The target is an AMP-binding enzyme, and the sequence used here may represent just one of its domains.

Target sequence: MIKTSDYRVGPFEVESALIEHPAVAEAAVVGSPDPVRWQLVKAFVVLKPGYSPSYELAKELVNHVSKSLSPYKVPRKIEFVNELPKTISGKIRRNELRKLEEDRYKKGEKSENEYTF

The binder is a three-helix miniprotein of 66 residues.

Starting sequence: EFDALQEALLRFKDDPEMLDRIIYGYAYAYLRKGDEAEDPENRRYNYEQARAYADALVARLEARRQ

The site spans loops, strands and helices of the target. In the starting design, binder helix 1 and the loop after it lie against the target's C-terminal stretch, from Tyr105 to Phe117, and its Pro35. Binder helices 2 and 3 meet the target's Val36 and Arg37, and helix 3 continues to its Ser5, Tyr7, Pro71, Tyr72 and Arg76. Every structure and every statement about binding here is a computed prediction, with no measurement behind it.

Each mutant carries several swaps in the binder and is compared with the parent sequence, meaning the best design up to that point.

With Q6W and L10D, the modelled interaction gets much weaker. In the parent sequence, binder Gln6 only grazes the target's Lys77 and Thr116, while binder Leu10 rests on its Tyr105, Gly108 and Lys110. The mutant has no reliable placement on the target. A bulky ring in place of glutamine could be responsible, as could a charge in place of a packed leucine.

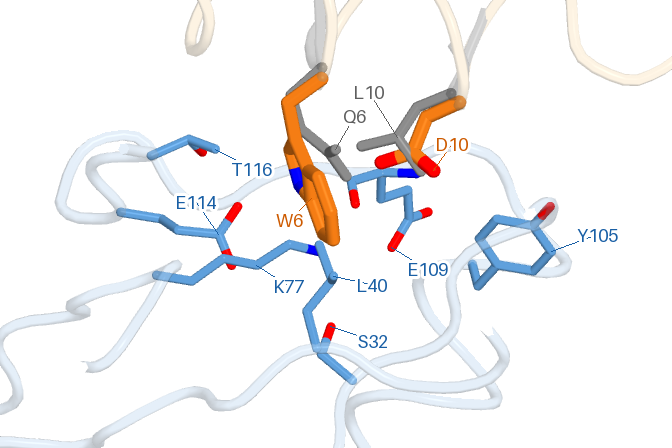
Q6W and L10D laid onto the parent's pose near the target's Lys77, Tyr105 and Thr116, with old side chains gray, new ones orange and target residues blue. Dashes in these pictures mark polar contacts in a single prediction; only those that persist from model to model count as bonds in the text.

D3E, Y45F and E48D together leave the modelled interaction essentially unchanged. Binder Glu3 keeps the hydrogen bond to the target's Thr116 backbone and adds packing. Binder Phe45, lacking a hydroxyl, gives up the bond to the target's Arg37 but still lies on its Pro71, Tyr72 and Arg76. Binder Asp48 bonds to target Tyr72 instead of Tyr7. These conservative swaps are not carried forward.

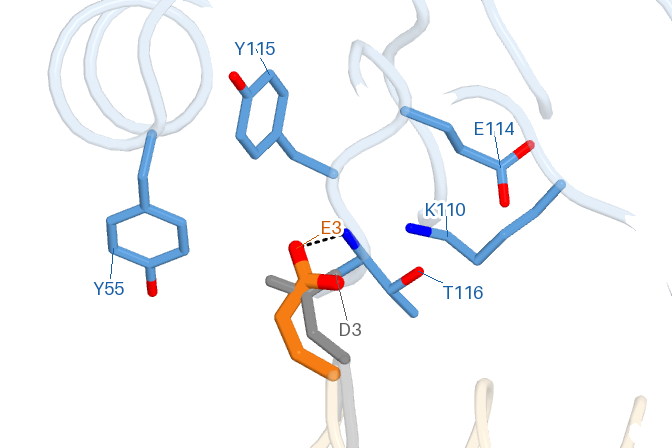
D3E beside the target's Lys110, Tyr115 and Thr116.

The mutant with L9H and I23A has a far weaker modelled interaction. Binder Leu9 and Ile23 originally cover the target's Pro35 and Val36, respectively, and without them no dependable pose emerges. One swap adds polarity and the other removes bulk, so either may spoil the fit to this nonpolar part of the loop.

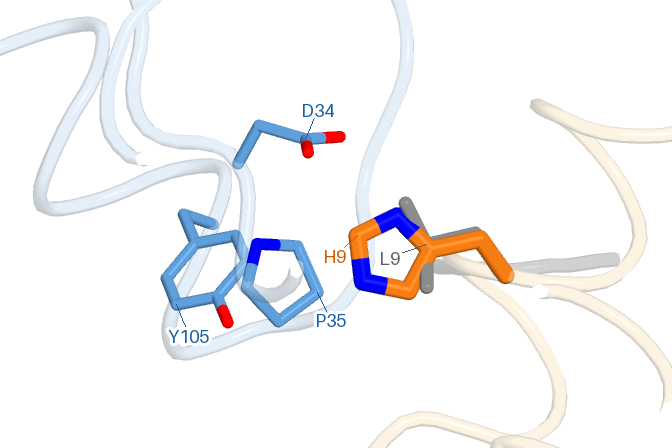
L9H near the target's Asp34, Pro35 and Tyr105.

Combining F2M, E7D and N42W makes the modelled interaction stronger. Binder Met2 lies on the target's Thr116 and Phe117, as phenylalanine did. Binder Asp7 forms a salt bridge with the target's Lys110, where the longer glutamate merely packed. Binder Asn42 hardly reached the target's Pro71, whereas Trp42 spreads over its Val62, Ser66, Pro71 and Val74 and hydrogen-bonds to Ser66. Both the charge pair and the covered nonpolar patch plausibly help. This mutant becomes the parent sequence.

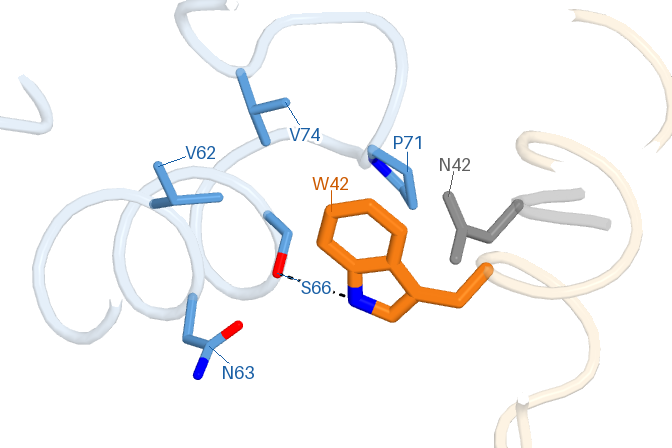
N42W with the target's Val62, Ser66, Pro71 and Val74.

Y26W paired with Y45V weakens the modelled interaction. On helix 2, binder Trp26 reaches the target's Thr116, where tyrosine only brushed its Arg76. Binder Val45 still touches the target's Pro71 and Tyr72, though with a smaller surface. Binder Tyr30 loses its hold on target Arg76, and binder Asp3 a hydrogen bond to target Thr116, so the cost may lie in a disturbance of neighbouring contacts.

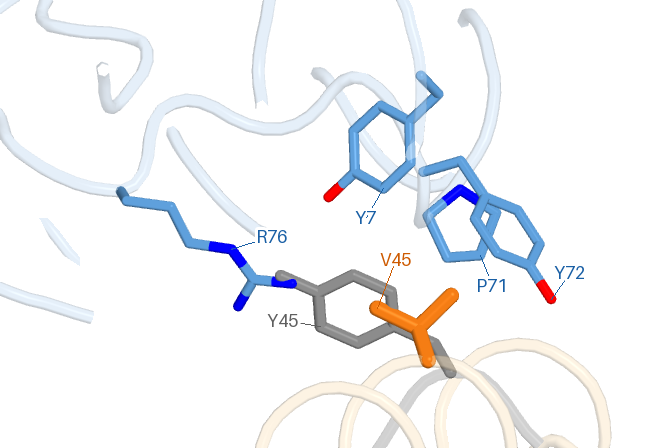
Y45V near the target's Pro71, Tyr72 and Arg76.

When Q6W, K13G and Y53F are made together, the modelled interaction weakens sharply. In the parent sequence, binder Gln6 touches the target's Thr116, and binder Lys13 lies along its Tyr105 and bonds to that residue's backbone. Binder Tyr53 covers the target's Val36 and Arg37 and bonds to its Arg76. The mutant's pose is uncertain, as it was with Trp6 before, although the missing lysine side chain or tyrosine hydroxyl could also matter.

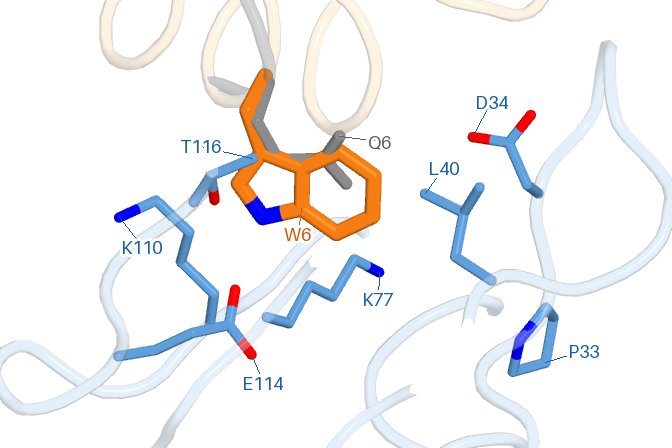
Q6W laid onto the parent's pose among the target's Asp34, Leu40, Lys77 and Thr116.

K13R, I23Q and R44P give a much weaker modelled interaction. The contacts explain little: binder Arg13 keeps the target's Tyr105 and adds a bond to its Lys106 backbone, binder Gln23 stays on target Val36, and position 44 remains at the margin. Proline lacks the backbone NH that a helix needs, so it may distort helix 3, and glutamine is a polar partner for a valine.

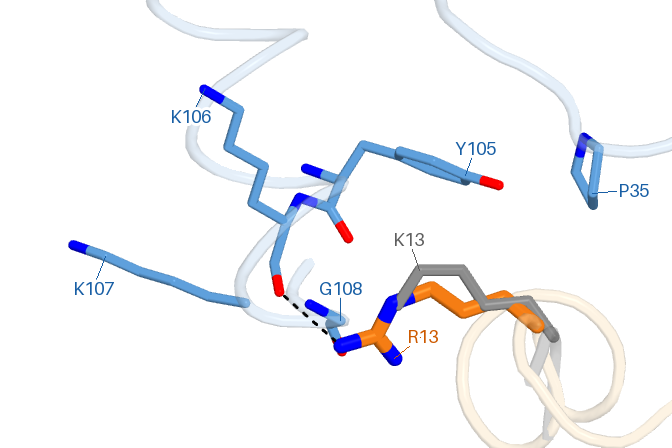
K13R beside the target's Tyr105, Lys106 and Gly108.

Under M2F and W42Q, the modelled interaction drops steeply. Binder Phe2 touches the target's Thr116 and Phe117 just as methionine does. Binder Gln42, however, retains only target Pro71 from the patch that tryptophan covered, and binder Tyr30 lets go of target Arg76. Since position 2 keeps its partners, loss of the large ring at 42 is the likelier cause.

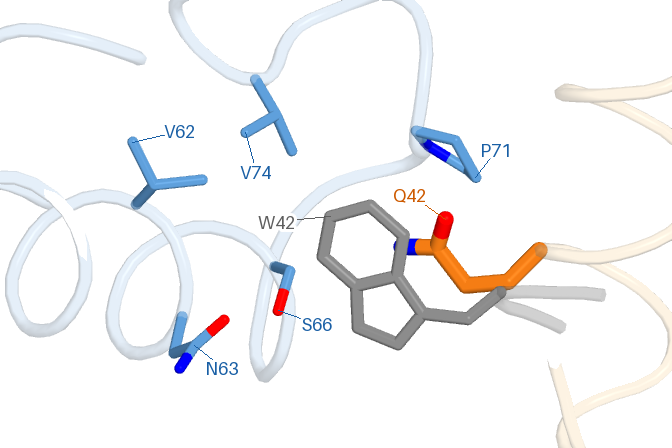
W42Q with the target's Val62, Ser66, Pro71 and Val74.

For K13Q with Y45F, the modelled interaction is far weaker. Binder Gln13 still bonds to the backbone of the target's Tyr105 but no longer packs against that residue, and the positive charge is gone. Binder Phe45 keeps the target's Pro71 and Tyr72 and adds its Arg76. Y45F appeared earlier in a mutant with no net change, which points tentatively to the loss of lysine.

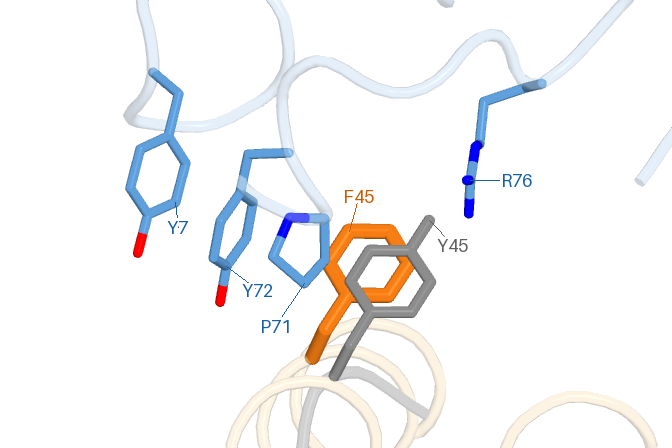
Y45F near the target's Pro71, Tyr72 and Arg76.

The modelled interaction of the Q6E, D7E mutant is weaker. Binder Glu6 gains a salt bridge to the target's Lys77 but also sits near its like-charged Glu114. Binder Glu7 only packs on the target's Lys110, and the salt bridge passes to binder Asp3. Binder Tyr30 also loses target Arg76. New charge pairs apparently do not make up for the ones displaced and the other lost contacts.

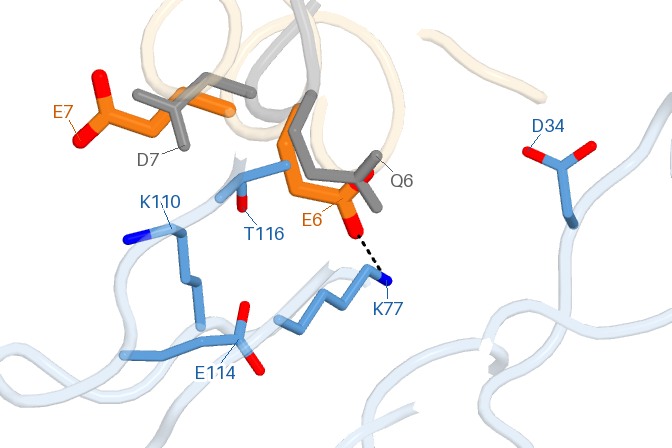
Q6E and D7E near the target's Lys77, Lys110 and Glu114.

Swapping in Y45S and E48F keeps the modelled interaction about level. Binder Ser45 gives up packing on the target's Pro71 and Tyr72 and hydrogen-bonds to its Arg76. Binder Phe48 loses glutamate's bond to target Tyr72 but packs on the target's Tyr7, Pro71 and Tyr72. One ring seems to stand in for the other from a helical turn away. The parent sequence is retained.

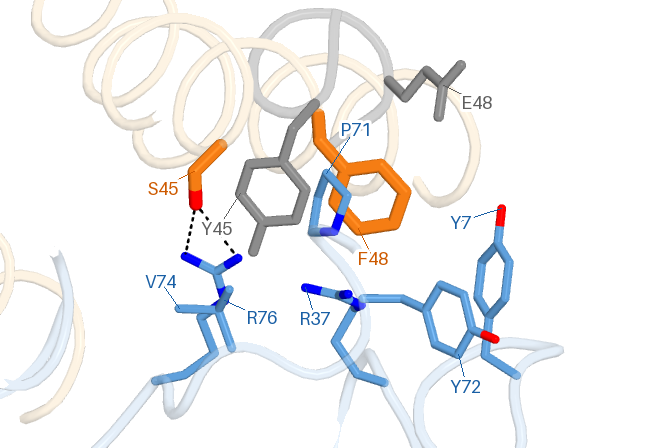
E48F and Y45S with the target's Tyr7, Pro71, Tyr72 and Arg76.

With M2F and Q6D, the modelled interaction gets stronger. Binder Phe2 now lies on the target's Arg76 and Phe117, where methionine touched its Thr116 and Phe117. Binder Asp6 trades glutamine's packing on target Thr116 for a salt bridge with that same Arg76, and binder Leu9 gains target Tyr105. An aromatic face and a short acid both suit arginine, so the swaps may cooperate. Both enter the parent sequence.

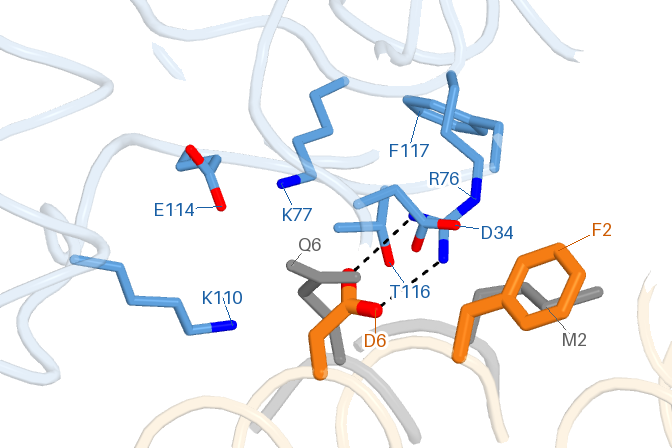
Q6D and M2F near the target's Arg76, Thr116 and Phe117.

A29S, E48R and A52K make no appreciable difference to the modelled interaction. Binder position 29 has no lasting target contact as either residue. Binder Arg48 keeps a hydrogen bond to the target's Tyr7 and adds one to its Tyr72. Binder Lys52 reaches the target's Ser5 and forms a salt bridge with the target's Asp6, where alanine just skimmed its Val36. The added contacts bring no net benefit, and the parent sequence stays.

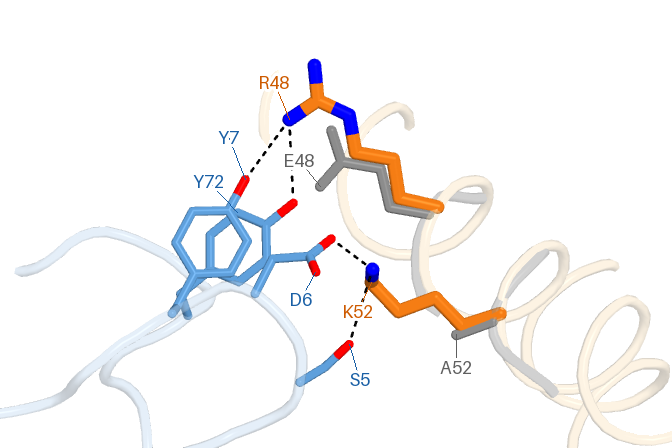
A52K and E48R beside the target's Ser5, Asp6, Tyr7 and Tyr72.

Y26R together with E48R makes the modelled interaction much weaker. Binder Arg26 forms a salt bridge with the target's Asp34, but binder Arg48 loses glutamate's bond to target Tyr7. Binder Phe2 and Asp6 both come off the target's Arg76. Position 26 lies near that arginine, so a positive charge there may unsettle the contacts around it.

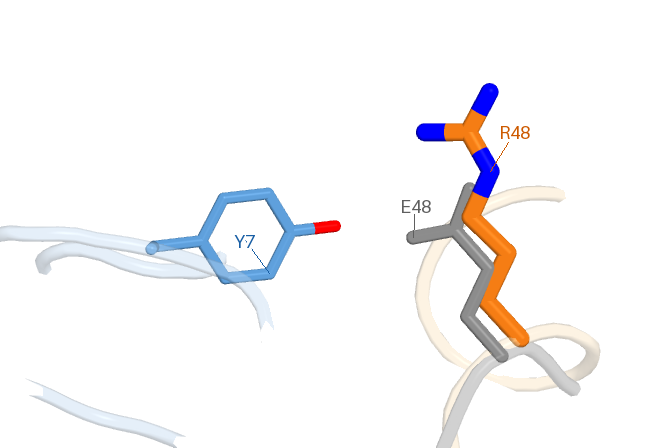
E48R next to the target's Tyr7.

L9H and K33A weaken the modelled interaction greatly. In the parent sequence, binder Leu9 sits against the target's Pro35 and Tyr105, while binder Lys33 has no stable target partner. The mutant cannot be placed with confidence. The earlier L9H mutant behaved alike, suggesting that a polar ring is a poor substitute for leucine here.

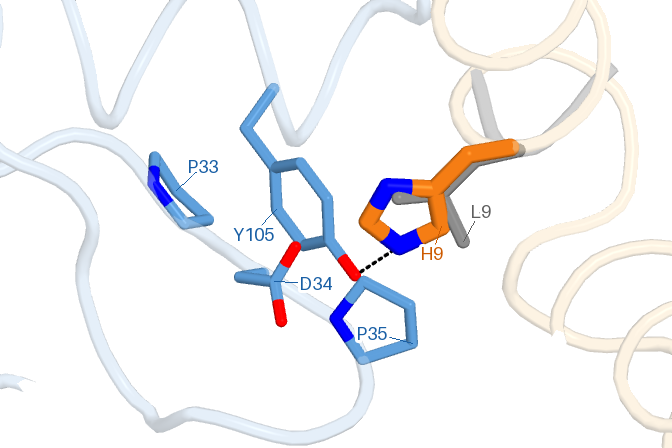
L9H near the target's Pro35 and Tyr105.

A29S plus A52K yields a stronger modelled interaction. Binder Ser29 again makes no steady contact, while binder Lys52 packs on the target's Ser5 and pairs with the target's Asp6, both beyond alanine's reach. That salt bridge is the likelier source of the gain. The earlier mutant with these swaps differed only by E48R, so arginine at 48 appears to cancel the benefit despite its hydrogen bonds. This mutant is now the parent sequence.

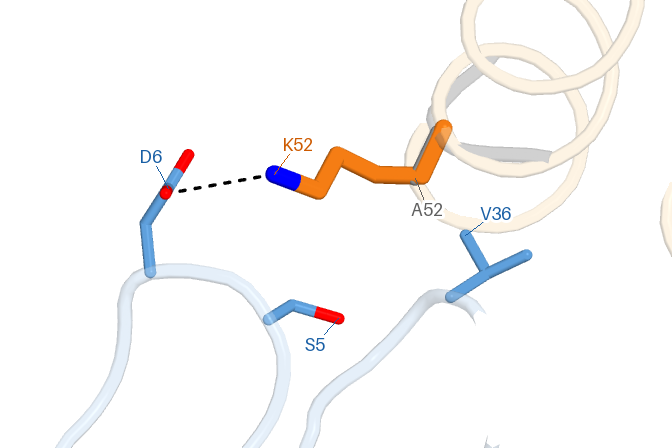
A52K with the target's Ser5, Asp6 and Val36.

Introducing D7E, L19M and E41L leaves the modelled interaction far weaker. Binder Met19 remains at the edge of the target's Pro35, and binder Leu41 touches its Pro71 as glutamate did. Binder Glu7, though, loses the salt bridge to target Lys110, and binder Phe2 and Asp6 leave target Arg76. As with the earlier D7E mutant, the longer acid seems a poorer match for the lysine.

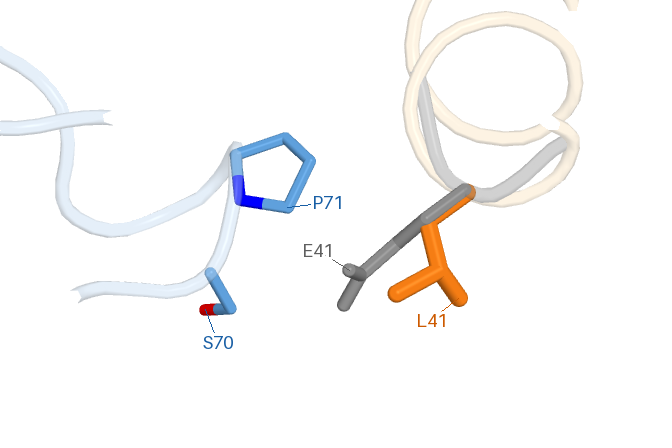
E41L beside the target's Ser70 and Pro71.

With D6W and Y53F, the modelled interaction becomes much weaker. The swaps remove binder Asp6, which pairs with the target's Arg76, and the hydroxyl of binder Tyr53, which bonds to its Asp34. No trustworthy pose results, as in every mutant with Trp6. Y53F only ever appears alongside that tryptophan, so its own effect is unknown.

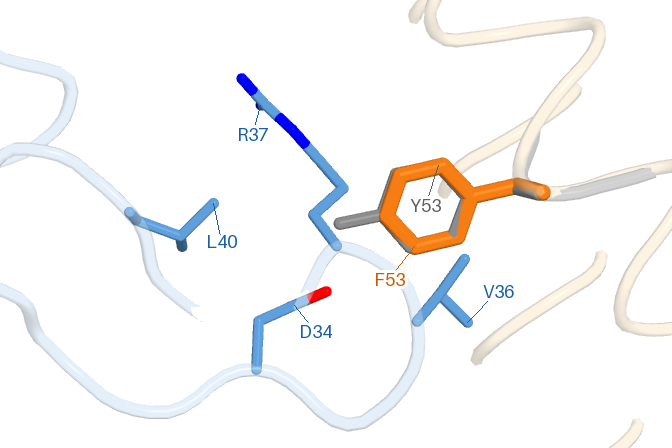
Y53F laid onto the parent's pose near the target's Asp34, Val36 and Arg37.

The best design overall is the parent sequence established by A29S and A52K. It differs from the start by Q6D, E7D, A29S, N42W and A52K, with position 2 back at phenylalanine. Its modelled interaction is far stronger than the starting design's, and its interface is predicted with confidence.

Final sequence: EFDALDDALLRFKDDPEMLDRIIYGYAYSYLRKGDEAEDPEWRRYNYEQARKYADALVARLEARRQ

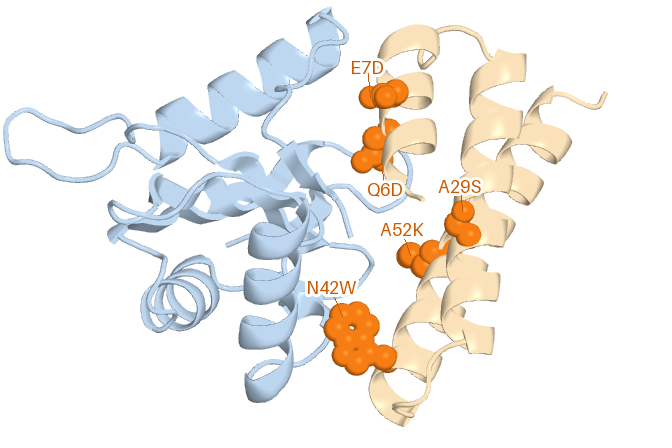
The whole final complex, with the target pale blue, the binder pale orange and side chains that differ from the start as orange spheres.

For this target, the predictions favor short acids on binder helix 1: Asp6 facing the target's Arg76, with binder Phe2 alongside, and Asp7 facing its Lys110. They favor keeping binder Leu9, Leu10 and Ile23 as nonpolar cover for the target's Pro35, Tyr105 and Val36, and binder Lys13 along its Tyr105. On helix 3, they favor a large aromatic at 42 over the target's Pro71 and Val74, and a lysine at 52 reaching the target's Asp6. Binder Tyr30, Gln49 and Tyr53 supply hydrogen bonds around the target's Asp34, Arg37 and Arg76. Binder positions 45 and 48 allow more variety, with a ring at either one able to cover the target's Pro71 and Tyr72.

The predictions disfavor tryptophan at binder position 6, glutamate at 7, histidine at 9, arginine at 48 and proline within helix 3, as well as replacing binder Lys13 or Tyr26. Most of these preferences are inferred from swaps made in combination. A new salt bridge is not enough in itself: the predictions favor one that leaves the existing contacts intact, especially those around the target's Arg76.